Designing a minibinder against an Actinomycetes DUF385 domain-containing protein

Target, a DUF385 domain-containing protein: MASQRVVNRIVGVLLRVPGVSIAVGRRLVLLHIVGRKSGKHYDIPVAYTRYDGSLLIGTSFAWGRNLRTGDRIGVVLQGKRRTADVRAISDEAGVVEYYGIIVRDNHAFAKFNNIGFTATGDPDPDHLHQAYAAGARAFLLTLR

Starting binder: MSFEEVFLRALRALYREFGDKDEALYGAQFAFNFMVNYLGMPGPKFEDDDAQYEYVEKALDKAIREQ

All structures and binding effects here are computed, not measured, and may be mistaken.

1. The first design applies Met1Asp, Phe34His, Leu39Gln and Gly40Arg to the starting binder, our initial baseline. Phe34 sits against target Val11, Leu14, Leu15 and Pro45, Leu39's backbone hydrogen-bonds to target Arg26, and Met1 and Gly40 only graze the surface. Introduced into this binder, the swaps are a large predicted setback for binding. His34 leaves that patch, and the other new residues make no lasting contact. Polar histidine probably suits those greasy side chains poorly.

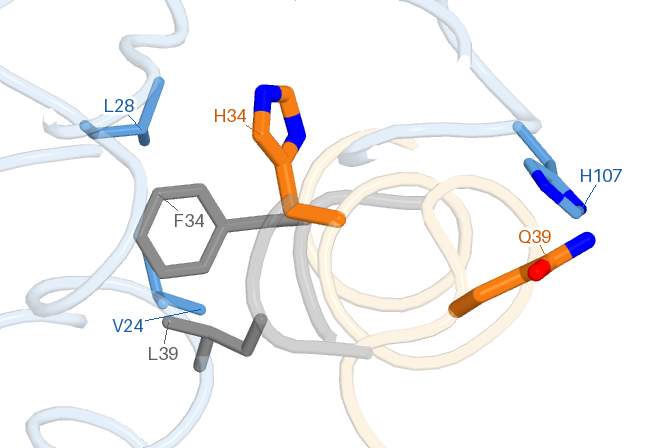
Phe34His and Leu39Gln near target Val24, Leu28 and His107, with the old binder overlaid on the new pose (old side chains gray, new orange, target blue). Dashes in these pictures mark polar contacts in a single prediction; the text follows the consensus of the predictions, so the two can differ.

2. Next come Tyr38Trp and Glu47Gly. Tyr38, on helix 2, lies against target Arg26, Leu28, Val46 and Ala47 and hydrogen-bonds to the Arg26 backbone, while loop residue Glu47 bonds through its backbone to target Arg65. Relative to the baseline, the pair is predicted to be very detrimental to binding. Trp38 keeps the packing but not the side-chain bond, and Gly47 loses its bond too. Extra bulk or a floppier loop could be responsible.

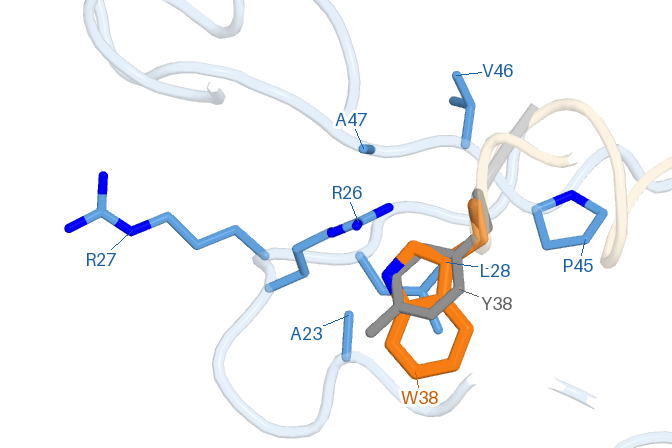
Tyr38Trp beside target Arg26, Leu28, Val46 and Ala47.

3. Ala31Thr and Phe34His change helix 2 residues that both touch target Leu14. The computed consequence is that binding worsens sharply. Thr31 keeps its contact, while His34 holds target Leu14 and Pro45 but loses Val11 and Leu15. Histidine again looks like a poor match for this hydrophobic patch, though it is never tested alone.

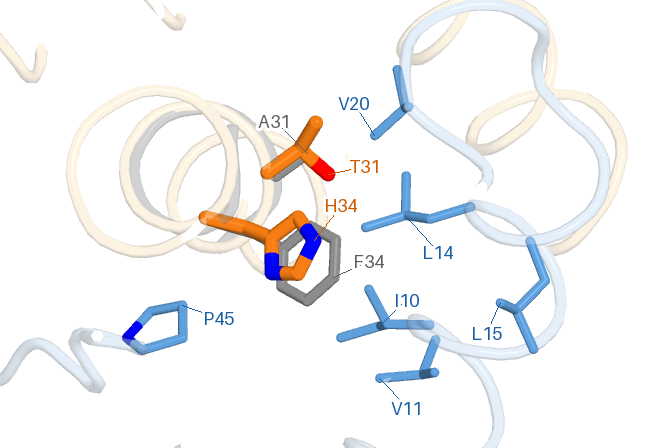
Phe34His and Ala31Thr with target Val11, Leu14, Leu15 and Pro45.

4. This design pairs Leu14Ala with Asn33Asp. The binder's Leu14, on helix 1, covers target Ile10, Val13 and Leu14, and Asn33 meets target Ile44 and Pro45. If we introduce both, we can expect much looser binding. Ala14 reaches only target Arg9 and Ile10, whereas Asp33 keeps the same neighbors. Lost hydrophobic coverage is a plausible cause, as is the added charge.

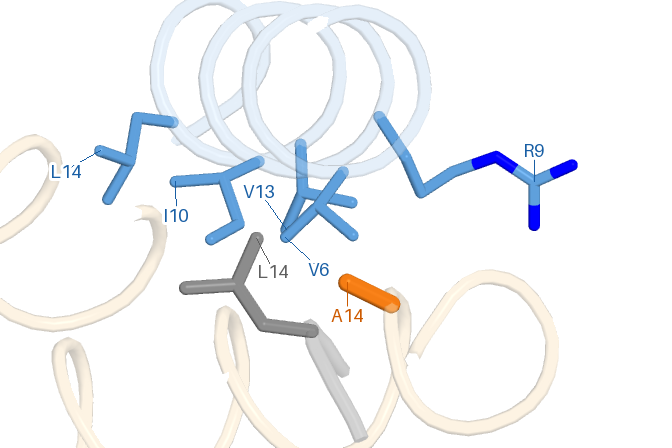
Leu14Ala facing target Arg9, Ile10, Val13 and Leu14.

5. Tyr38Phe removes the hydroxyl that bonds to target Arg26, and Phe46Pro replaces a loop residue skimming target Ala62 and Arg65. In the prediction, they leave the binder holding the target less tightly. Phe38 adds target Ile22 and Pro46 meets target Phe61, but the hydroxyl's bond goes, as does the backbone bond from binder Asn37 to target Ala47. The new packing apparently fails to compensate.

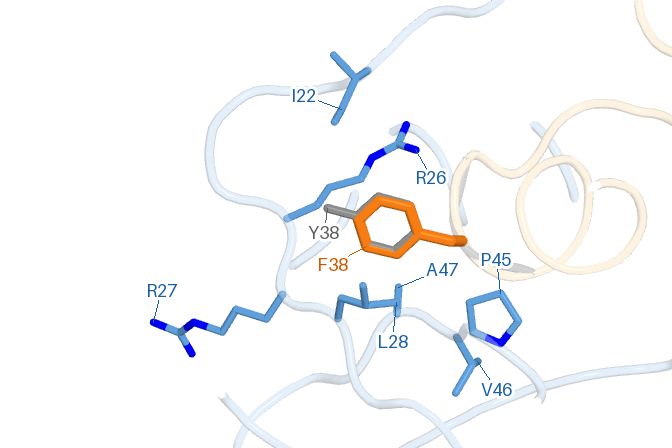
Tyr38Phe among target Ile22, Arg26, Leu28 and Ala47.

6. Tyr26Phe, Asn33Phe and Tyr38Phe all fall on helix 2. Tyr26 touches target Ala2 and Ile10 and hydrogen-bonds to Asp43, while Asn33 and Tyr38 line the target strand from Ile44 to Ala47. Predicted binding after these swaps: greatly reduced. Phe26 loses target Asp43, Phe38 makes no bond to target Arg26, and Phe33 adds target Trp63. Stripping so many polar groups together may cost more than the new ring returns.

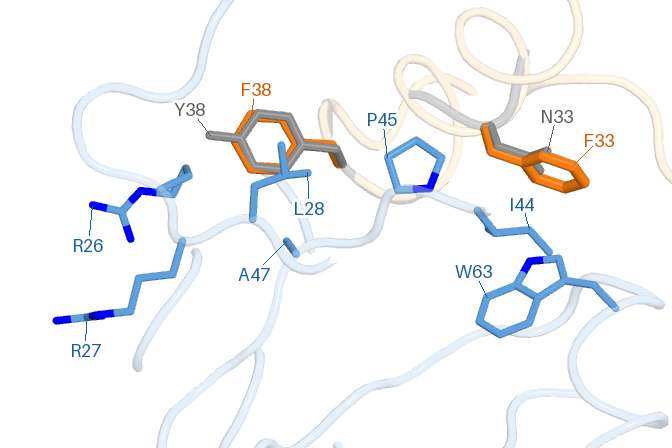
Tyr38Phe and Asn33Phe with target Arg26, Ile44, Pro45 and Trp63.

7. Now take Gln29Asn, Leu39Ala and Pro42Asn. Gln29 has no stable partner, Leu39 has its backbone bond to target Arg26, and Pro42 rests on target Phe112. Introduced together, they are a predicted improvement for binding and give us a new baseline. The new residues only brush the target, but binder Asp50 gains hydrogen bonds to target Ser38 and Tyr42, so the benefit may be indirect.

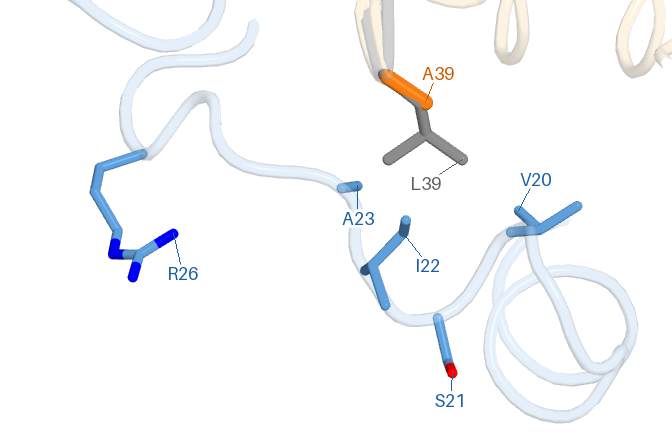
Leu39Ala near target Val20, Ile22 and Arg26.

8. Met35Leu and Asp49Leu follow. Met35 grazes target Val20, while Asp49, on helix 3, sits against target Tyr42 and Trp63 and hydrogen-bonds to Asn66 and the Trp63 backbone. Relative to the baseline, the pair is predicted to benefit binding, and both carry forward. Leu35 stays marginal, while Leu49 gives up the bonds and nestles against target Ile33, Tyr42 and Trp63. That largely nonpolar site probably prefers leucine to a carboxylate, which is costly to bury.

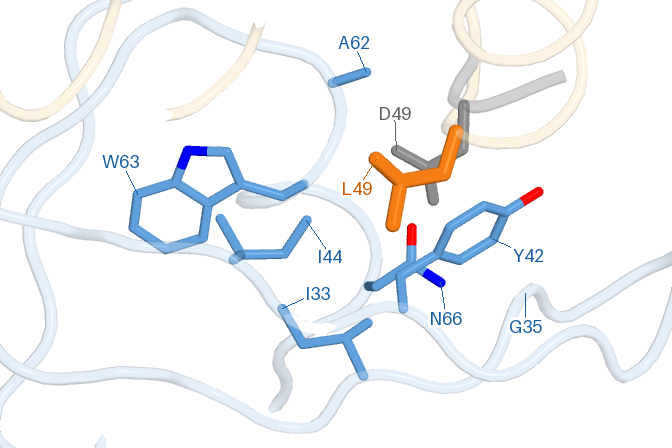
Asp49Leu among target Ile33, Tyr42, Trp63 and Asn66.

9. This design combines Arg12Lys, Gly27Ala, Ala31Gly and Tyr38Val. Arg12 has no regular contact, Gly27 skims target Ile10, Ala31 touches target Leu14, and Tyr38 still bonds to target Arg26. The computed consequence is that binding improves, so all four join the baseline. Ala27 now rests on target Ile10, and Val38 fits against target Ile22, Leu28 and Pro45, while Lys12 and Gly31 contribute little contact. Tyrosine's bonds are evidently dispensable here, perhaps because compact valine packs in a way the rings cannot.

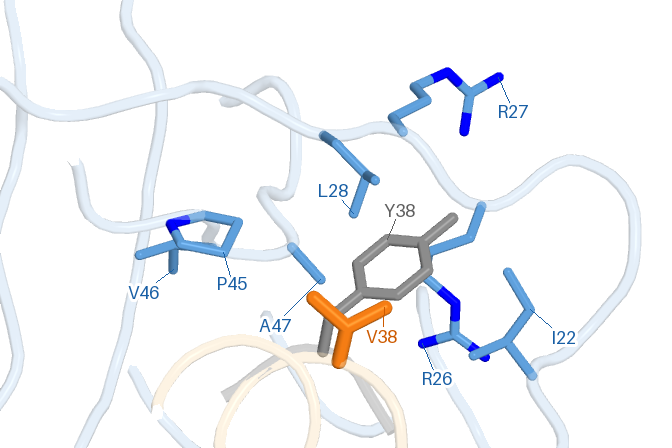
Tyr38Val with target Ile22, Arg26, Leu28 and Pro45.

10. Next are Ala27Leu, Val36Ile, Pro44Leu and Gln52Ala. Ala27 contacts target Ile10 and Val36 target Phe61, while Pro44 and Gln52 are peripheral. If we introduce these, the prediction is much looser binding. Leu27 and Ile36 find no new partners, and binder Tyr26 and Phe34 lose target Ile10 and Pro45, respectively. The added bulk may nudge helix 2 out of place.

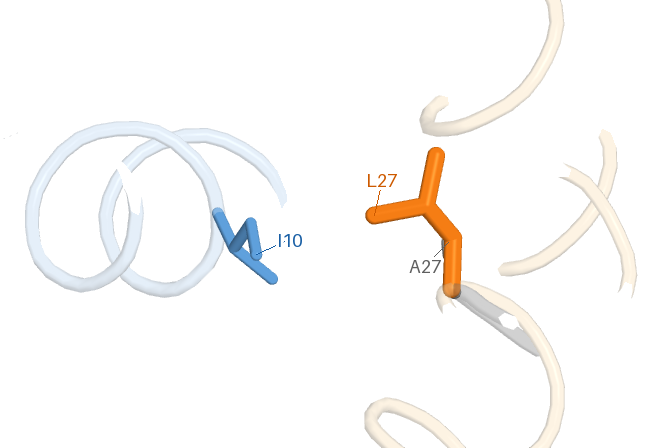
Ala27Leu beside target Ile10.

11. Consider Phe18Ile, Phe34Ser, Lys45Met and Leu49Met. Phe18 covers target Arg9 and Ile10, Lys45 hydrogen-bonds to target Ser60, and Phe34 and Leu49 occupy their hydrophobic sites. As modelled, the swaps leave the binder holding on far less tightly. Ile18 and Ser34 hardly reach the target and Met45 loses the bond, though Met49 retains leucine's neighbors. Losing the aromatic rings is the likeliest cause.

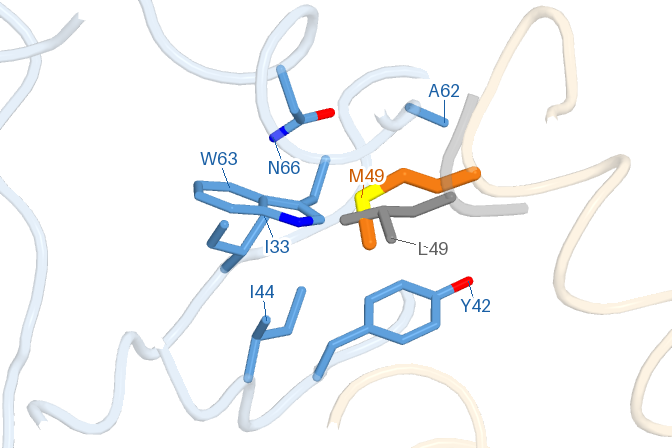
Leu49Met among target Ile33, Tyr42, Ala62 and Trp63.

12. Phe18Tyr and Asn37Tyr alter the ring lying over target Arg9 and Ile10 and the amide bonded to target Trp63 and the Pro45 backbone. Predicted binding afterward: much reduced. Tyr18 keeps only target Arg9, and Tyr37 leans on target Ile44, Phe61 and Trp63 without those bonds. Position 37 seems to suit a small polar group, although either swap could be at fault.

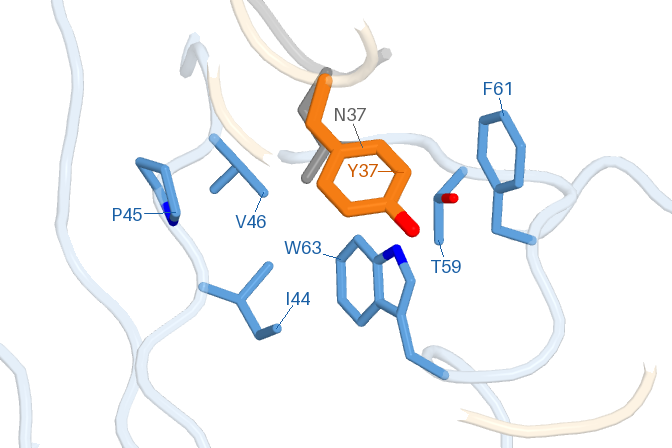
Asn37Tyr with target Ile44, Pro45, Phe61 and Trp63.

13. Here we have Tyr26Phe, Asn33Val and Asp50Lys. Tyr26 bonds to target Asp43, Asn33 touches target Ile44 and Pro45, and Asp50 bonds to target Ser38 and Tyr42. In this binder, the set is a major predicted setback for binding. Phe26 loses its bond, and neither Val33 nor Lys50 stays in contact. These polar attachments probably help hold the binder in register.

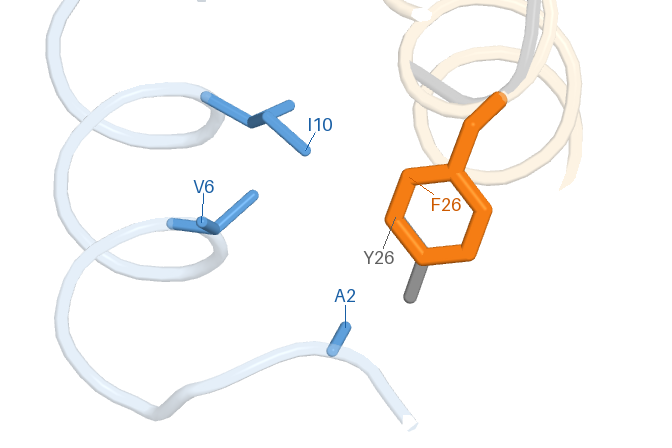
Tyr26Phe near target Ala2, Val6 and Ile10, with the old binder overlaid on the new pose.

14. Ala39Ile, Leu49Gln and Asp50Tyr come together. Ala39 skirts target Val20 and Phe112, while Leu49 and Asp50 both engage target Tyr42 and its surroundings. Against the baseline, they are expected to be strongly detrimental to binding. Ile39 makes firmer contact, but Gln49 loses target Ile33 and Asn66, and Tyr50 merely brushes target Lys40. The losses on helix 3 likely outweigh the gain.

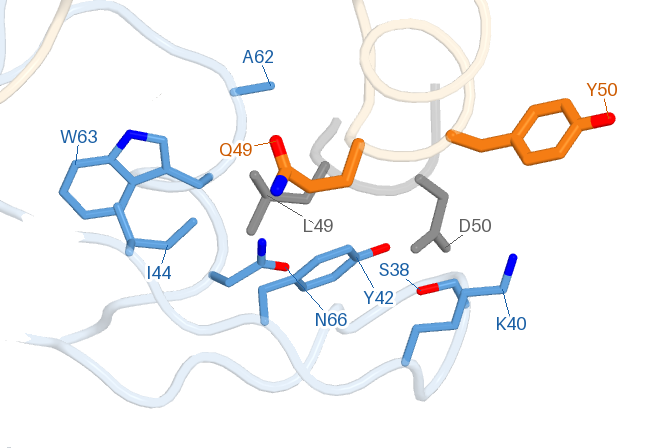
Leu49Gln and Asp50Tyr with target Ser38, Lys40, Tyr42 and Trp63.

15. Val6Ile accompanies the reversions Ala39Leu and Leu49Asp. Val6 and Ala39 hover by the target loop around Val20, and Leu49 adjoins target Ile33. The computed consequence is that binding worsens greatly. Ile6 meets target Gly19, Leu39 stays marginal, and Asp49 regains its hydrogen bonds but loses target Ile33. This supports a preference for leucine at 49 without isolating it.

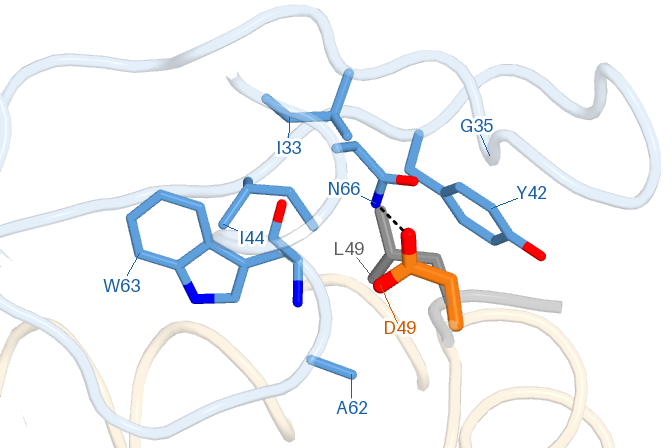
Leu49Asp among target Ile33, Tyr42, Trp63 and Asn66.

16. This design makes Ala13Met, Ala27Lys and Phe34Leu. Ala13 grazes target Val13, Ala27 touches target Ile10, and Phe34 spans target Val11, Leu14, Leu15, Ile22 and Pro45. If we introduce them, we can expect looser binding. Met13 gains target Arg16 and Val17 and Lys27 keeps its partner, but Leu34 reaches only target Leu14 and Pro45. Position 34 seems to need size as well as hydrophobicity.

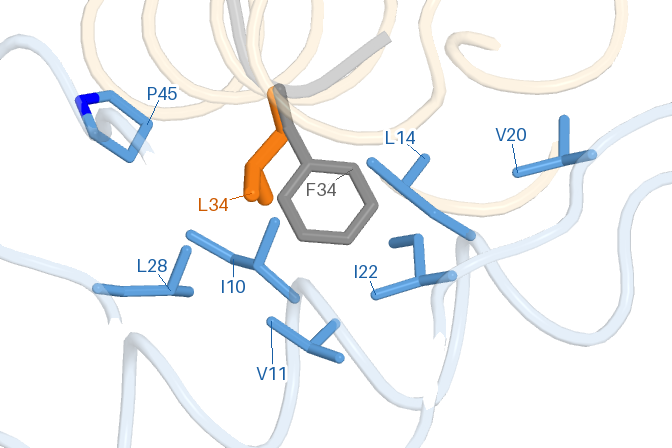
Phe34Leu facing target Val11, Leu14, Ile22 and Pro45.

The best overall is design 9, predicted to bind far better than the start. It carries Arg12Lys, Gly27Ala, Gln29Asn, Ala31Gly, Met35Leu, Tyr38Val, Leu39Ala, Pro42Asn and Asp49Leu.

Final binder: MSFEEVFLRALKALYREFGDKDEALYAANFGFNFLVNVAGMNGPKFEDLDAQYEYVEKALDKAIREQ

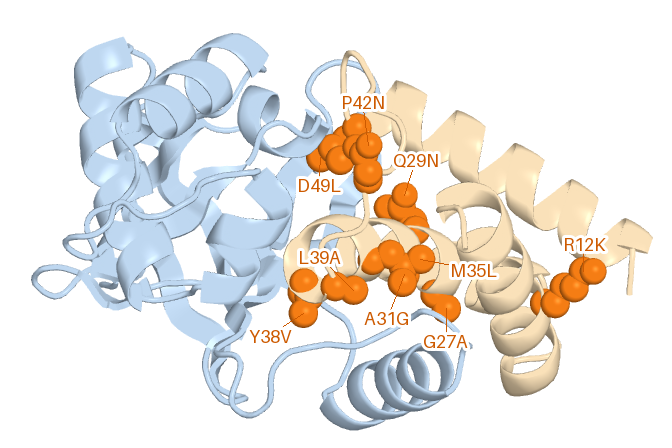
The final complex, with the target pale blue, the binder pale orange and the changed side chains as orange spheres.

So what does this target want? Every swap comes in company, so single-position preferences are inferences. The predictions favor a hydrophobic face of binder Leu14, Phe18, Phe30 and especially Phe34 against the target helix around Ile10 and Leu14. They also favor compact binder residues at 27, 38 and 39, and leucine at 49 against target Ile33, Tyr42 and Trp63.

Around that core, they favor polar partners: binder Tyr26 for target Asp43, Asn37 for target Pro45 and Trp63, Lys45 for target Ser60, and Asp50 for target Ser38 and Tyr42, with Asn33 retained. They disfavor shrinking the large hydrophobic anchors, putting polar residues at 34 or 49, crowding helix 2, and trading away those hydrogen bonds.